Editing a nanobody against a Pseudomonas monooxygenase family protein

The target is an antibiotic biosynthesis monooxygenase family protein from an unclassified Pseudomonas, possibly just one domain of it: MPITAINTVAIHGIPGQAAPLHARLQQLLEVLLRHSGCATYGLIRSHEDDNTWIMTGYWYSAASLIEHLNMPCLGALFELTADRLATGLRFATYRIADSASS

The starting nanobody is: EVQLVESGGGLVQAGGSLRLSCAASGFTSSDYSAYWYRQAPGKEREWVAAISSTGSTKYADSVKGRFTISRDNSKNTVYLQMNSLKPEDTAVYYCNVEVKESPYVTEFYWGQGTQVTVSS

A model of the two together, with the target as the first chain:
């Protein structure tokens, strides 16, 4: 099935907390990859800011992505700020640029 | 850089009042929702109050009638007026801001927290 929807989550990590933050994000990725609508989910870091982490999800449908964004499993991301590992999150969604639709 | 700074916490006797402030900087939009959460030692963080970008408010049952959330968009500041305080209200209080930049981009920010201690 083709990828039709993409999301990103940027995590603004607190300096000095990289190891525990990385471990928590990897645990979350394992849970997120079990979602049947998810093709893959990756974790990358910013070239310009060692404290910025980016999660990128690839989805078979917009409906599956929307269901993901409403799921309690995203509570794990909010726990990062509660546990003083991060100060902010930025969620963004994108569509595939595979046709001229305008 | 977006920063949230909570202030106004302190030590107060039961029955007393405090007003918490959450000063936001690093963004220019007033189109955001704000939340107060609290976490007591050894307990999970719990939601306390919310205020929408249009001023609609919601409260946890444990604080209804005692706490009031408000906002002053000209100062980019959110307030929590806490009246009739009880020892059970003792916690670190956190401000959270949700910024919906568009239907496709949402940001969340958290402050460092301010301690509230209510003595019996």
């Amino acid at each position: 099935m083709p990828i039709t929807a993409i999301n990103t989550v940027a995590i603004h990590g607190i300096p000095g907390q990289a190891a525990p933050l990385h471990a928590r994000l990897q645990q979350l990725l394992e849970v997120l990859l079990r979602h049947s609508g998810c093709a893959t989910y990756g974790l990358i870091r910013s070239h310009e800011d060692d404290n910025t982490w980016i999660m990128t999800g690839y989805w078979y449908s917009a409906a599956s992505l929307i269901e993901h964004l409403n799921m309690p499993c995203l509570g794990a991301l909010f726990e990062l700020t509660a546990d003083r590992l991060a100060t902010g999150l930025r969620f963004a969604t994108y569509r595939i640029a595979d046709s001229a639709s305008s | 850089e977006v920063q949230l700074v909570e202030s106004g916490g302190g030590l107060v006797q039961a029955g007393g009042s405090l007003r918490l402030s959450c000063a936001a900087s690093g963004f220019t939009s007033s189109d955001y929702s704000a939340y107060w959460y609290r976490q007591a030692p050894g307990k999970e963080r719990e939601w306390v109050a919310a205020i929408s970008s249009t001023g609609s408010t919601k409260y946890a049952d444990s604080v209804k009638g005692r706490f009031t959330i408000s906002r002053d968009n000209s100062k980019n500041t959110v307030y929590l007026q806490m009246n009739s305080l009880k020892p059970e209200d003792t916690a670190v209080y956190y401000c959270n801001v949700e910024v919906k930049e568009s239907p496709y981009v949402t940001e969340f920010y958290w402050g460092q927290g301010t301690q509230v201690t209510v003595s019996s």

Numbering runs sequentially along each chain, with no antibody scheme. All structures and effects on binding here are computed, and none has been tested experimentally.

The site is a target strand, T87 through T93, beside a helix carrying F78, T81 and A82. The nanobody's CDR3 lies along that strand, pairing backbone to backbone, while framework R45 and W110 meet the helix. Each candidate is compared with the parent, the best design so far.

The first candidate is T106L, in CDR3. Binder T106 makes a backbone hydrogen bond with target F91. Predicted binding is greatly reduced, and no reliable pose emerges. Leucine has the same backbone groups, so the contacts don't explain this, though threonine's branched beta carbon may help hold the strand extended.

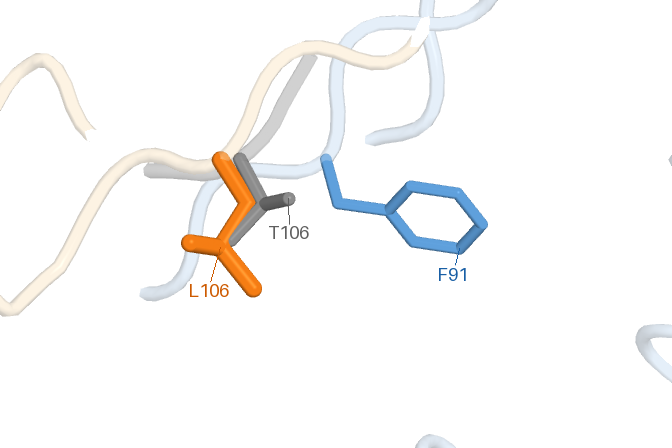
T106L beside target F91, with the old side chain gray, the new one orange and target residues blue. These views use one predicted model apiece and draw its polar contacts as dashes; some don't hold up in repeat predictions, and the text doesn't count them.

Next is V105W, replacing a valine that rests against target R90 and A92. This is predicted to impair binding severely. The complex no longer models convincingly, perhaps because an indole is too large for this spot.

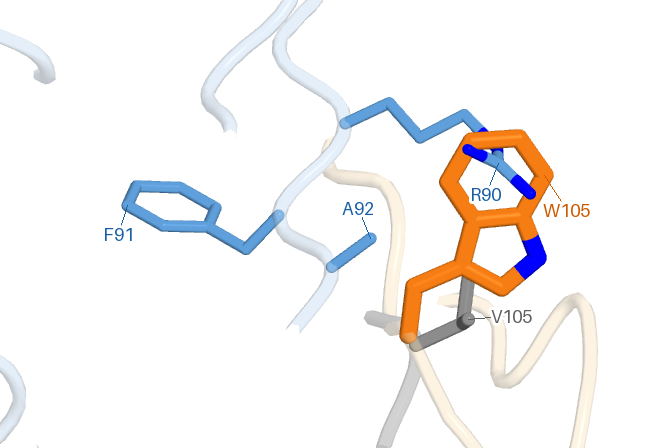
V105W overlaid on the parent's pose, with target R90, F91 and A92.

E101W+E107Q+F108M replaces both glutamates that form salt bridges with target R90, plus the phenylalanine that contacts target F78 and F91 and pairs with the L89 backbone. The combination is predicted to be very harmful, leaving the pose uncertain. Lost charge pairing and lost aromatic packing are both plausible causes.

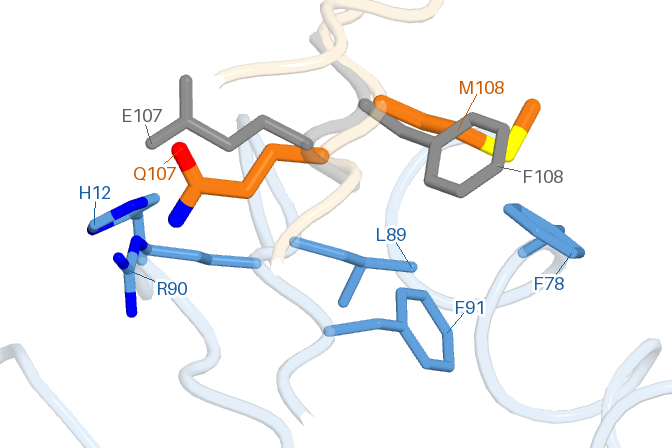
F108M and E107Q overlaid on the parent's pose, with target H12, F78, L89, R90 and F91.

In T54S+Y104H+Y109W, CDR2's T54 has no consistent contact, Y104 pairs with the target T93 backbone, and Y109 only grazes target H12, T87 and G88. Predicted binding is improved, and this becomes the parent. H104 keeps the pairing and adds a hydrogen bond to T93, while W109 settles against all three residues the tyrosine grazed. Binder R45 gains a hydrogen bond to the target F78 backbone, V105 loses A92, and S54 stays out of contact. The extra bond and broader ring probably help, but no edit is isolated.

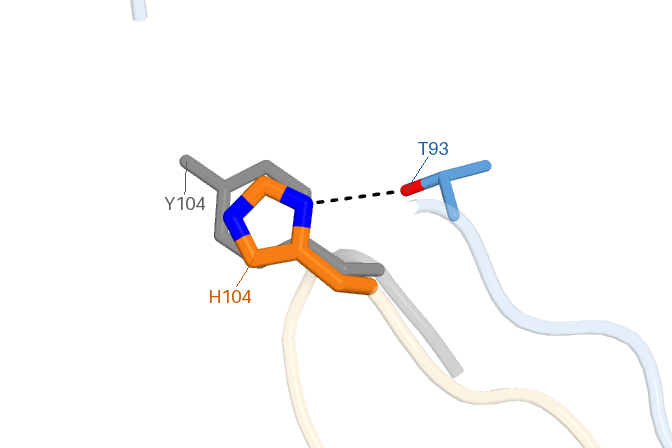
Y104H beside target T93.

T106V+F108W+W109Y changes the residues facing target F91, F78 and the H12 patch, restoring the tyrosine at 109. Predicted binding is sharply reduced. V106 keeps its backbone bond and W108 even adds target L74 to the phenylalanine's contacts, but Y109 again makes only glancing contact and binder R45 loses A82. Weaker packing there may outweigh the added reach at 108.

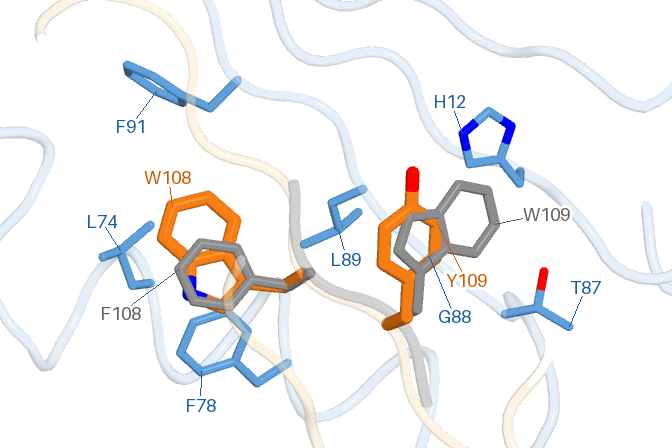
F108W and W109Y with target H12, L74, F78, T87, G88, L89 and F91.

V105L lengthens the side chain lying against target R90. It is predicted to be very harmful, and the nanobody has no dependable placement. Together with V105W, this suggests the position needs a compact, beta-branched residue.

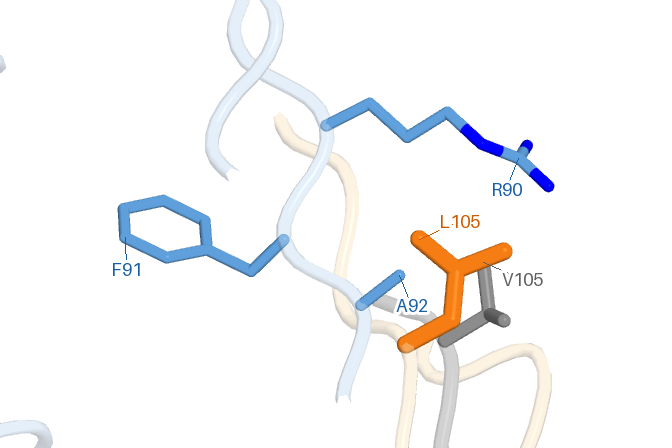
V105L overlaid on the parent's pose, with target R90, F91 and A92.

E101W+T106Y+F108I edits one salt bridge partner of target R90, the residue paired with F91, and the ring against F78 and F91. These edits are predicted to impair binding. Y106 adds packing with F91 and I108 keeps the same partners, but W101 makes no lasting contact, binder R45 loses its bond to F78, and V105 shifts from R90 to A92. Isoleucine may fill the space at 108 less well, though the blame cannot be assigned.

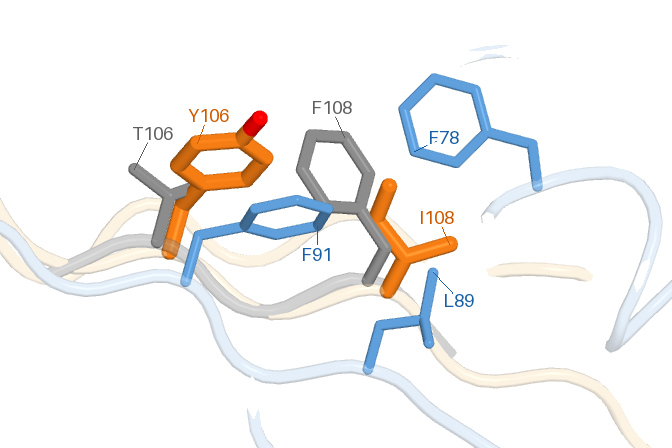
F108I and T106Y with target F78, L89 and F91.

With E101D+H104R+T106I, the old contacts are the salt bridge to target R90, the hydrogen bonds to T93 and the backbone bond to F91. Predicted binding is much reduced. The shorter D101 hardly reaches R90, and binder R45 loses its bond to F78. Backbone pairing survives at 104 and 106, but R104 gives up histidine's extra bond and sits near target R95, where like charges probably repel.

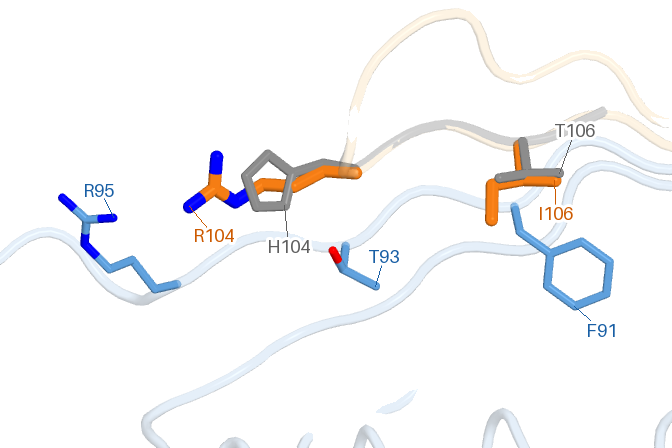
H104R and T106I with target F91, T93 and R95.

E101G+E107Q+F108W removes both acids facing target R90 and enlarges the ring against F78 and F91. The set is predicted to impair binding badly, with no trustworthy pose. W108 held a pose earlier, so suspicion falls more on the other two edits.

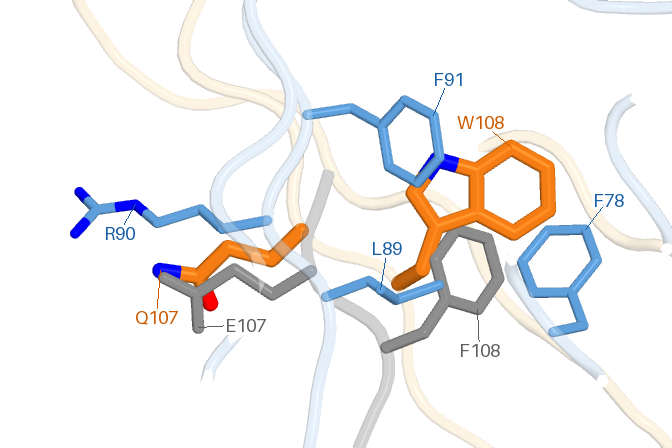
F108W and E107Q with target F78, L89, R90 and F91.

E107T alone replaces a glutamate that both lies against target R90 and forms a salt bridge with it. Predicted binding is essentially unchanged, and the parent stays. T107 keeps the packing without the charge, and binder V105 regains A92. This salt bridge seems dispensable here, perhaps because threonine suits a strand and binder E101 remains available to R90.

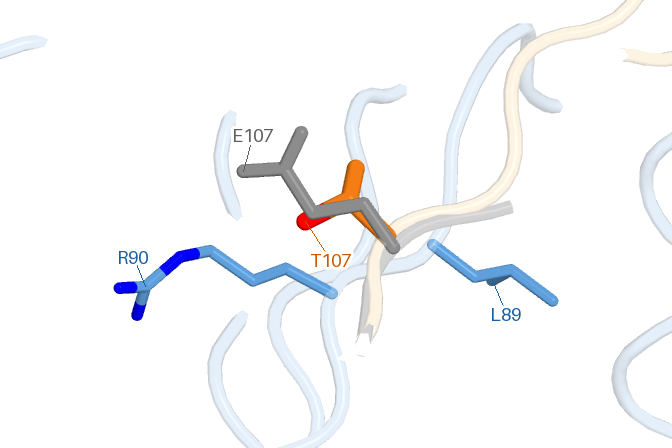
E107T with target L89 and R90.

E101A+H104N+T106W again alters the contacts with target R90, T93 and F91. The trio is predicted to be harmful. A101 loses touch with the target, N104 keeps its pairing and adds a bond to the T93 backbone, and V105 picks up A92. W106 makes only the existing backbone bond, so its bulk seems to buy nothing. The contacts single out no cause.

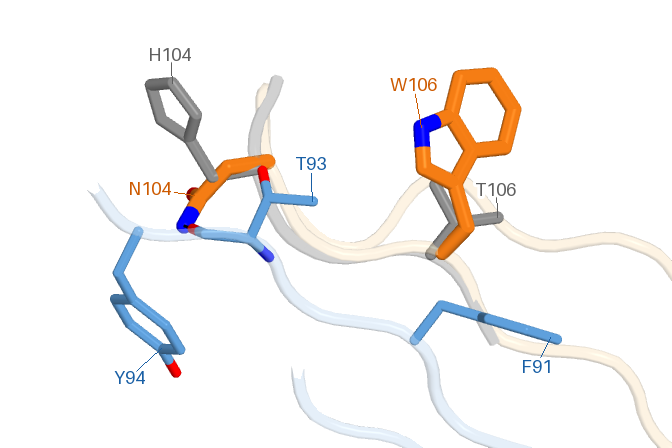
H104N and T106W with target F91, T93 and Y94.

S30N+E101R+T106I combines a CDR1 serine that has no regular contact with the R90 salt bridge partner and the threonine paired with target F91. Together they are predicted to improve binding, and all three carry forward. Neither N30 nor R101 holds a contact, I106 keeps the backbone bond, and V105 gains A92. Isoleucine's strand preference might contribute, but the contacts explain little. The salt bridge from 101 is evidently not essential, so its loss alone is a poor explanation for the earlier setbacks.

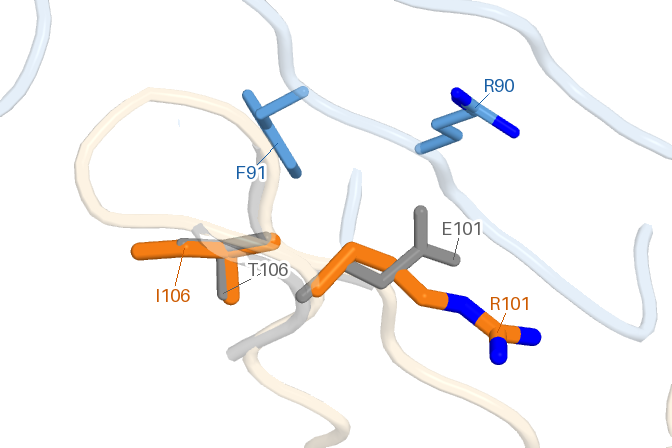
T106I and E101R with target R90 and F91.

I106T+E107M+F108L restores threonine opposite target F91 and replaces the remaining acid at R90 and the ring against F78 and F91. Predicted binding is heavily reduced, and the pose becomes unreliable. Threonine worked in earlier parents, making the other two edits likelier causes.

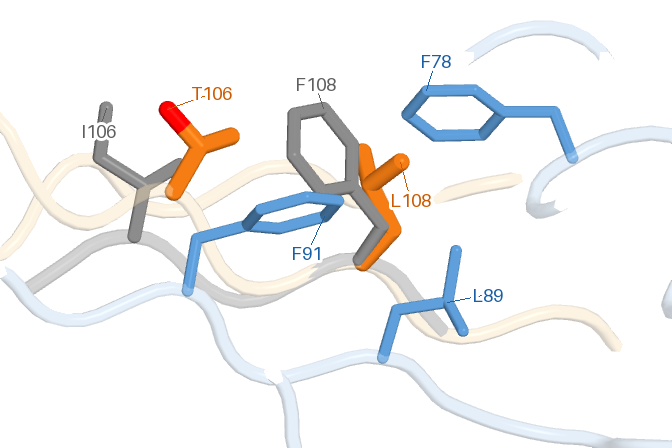
F108L and I106T overlaid on the parent's pose, with target F78, L89 and F91.

H104S+E107F+F108I changes the residues bonded to target T93, bridged to R90 and nestled against F78 and F91. This is predicted to be very harmful, yielding no credible complex. Weakening three points along one short strand may be more than the pairing can bear.

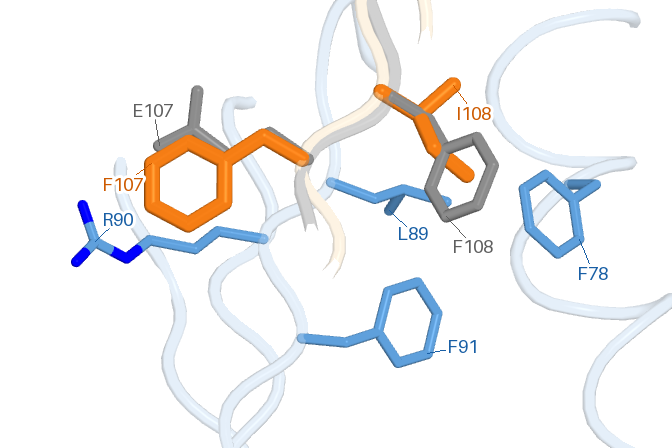
F108I and E107F overlaid on the parent's pose, with target F78, L89, R90 and F91.

E107N swaps the glutamate against target R90 for a shorter, neutral amide. It is predicted to impair binding greatly, and no firm pose is found. Asparagine favors strands less than threonine does, which could explain the contrast with E107T. This parent also lacks E101, so the charge at 107 may now matter more.

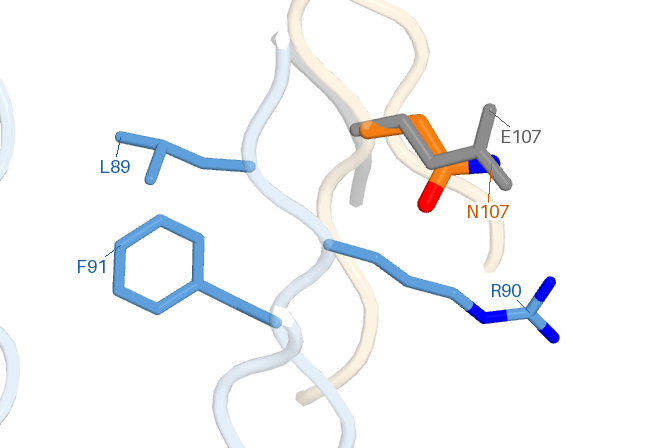
E107N overlaid on the parent's pose, with target L89, R90 and F91.

V99I adds one carbon to a CDR3 residue with no persistent target contact. The edit is predicted to be helpful and is kept. I99 makes no steady contact either, so any benefit is presumably indirect, perhaps through support of the loop.

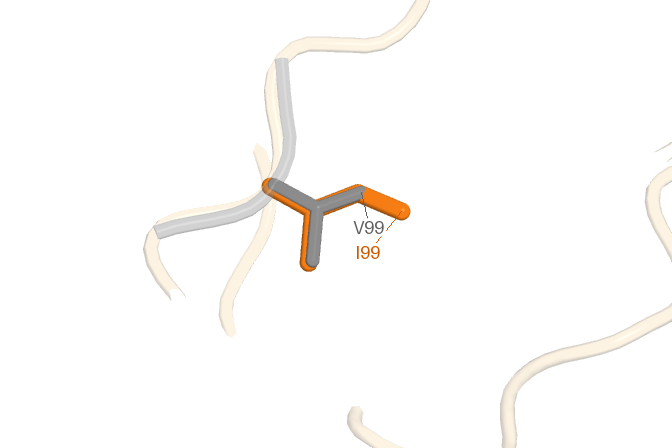
V99I, with no target residue close enough to be drawn.

That candidate is the best overall, carrying S30N+T54S+V99I+E101R+Y104H+T106I+Y109W. Its interface is modeled with confidence, and its predicted binding is greatly improved over the start: EVQLVESGGGLVQAGGSLRLSCAASGFTSNDYSAYWYRQAPGKEREWVAAISSSGSTKYADSVKGRFTISRDNSKNTVYLQMNSLKPEDTAVYYCNVEIKRSPHVIEFWWGQGTQVTVSS

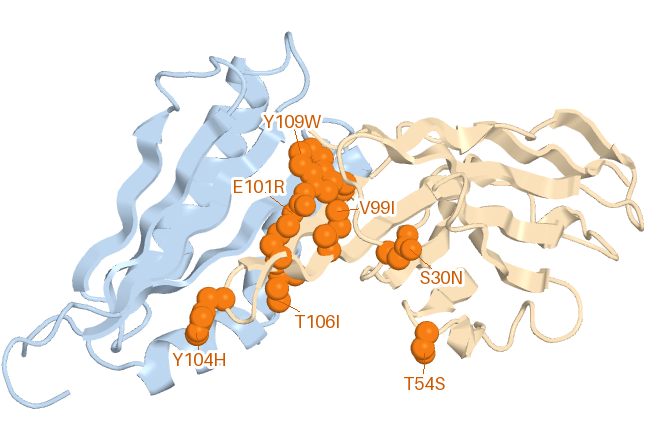
The final complex, with the target pale blue, the binder pale orange and side chains that differ from the start as orange spheres.

For this target, the predictions favor a CDR3 strand whose positions 104, 106 and 108, followed by W110, pair with the backbone of target T93, F91, L89 and T87. The preferred side chains are a hydrogen-bonding histidine at 104, compact valine at 105 and beta-branched isoleucine or threonine at 106. Glutamate at 107 faces target R90, with threonine tolerated while binder E101 is present. Phenylalanine at 108 meets target F78 and F91, and tryptophan at 109 covers H12 and G88, though both were only varied alongside other edits. In the framework, R45 and W110 hold the helix and Q112 bonds to target R84.

The predictions argue against larger residues at 105, leucine at 106, asparagine at 107 and changing 107 and 108 together. More tentatively, they disfavor a positive charge at 104, near target R95.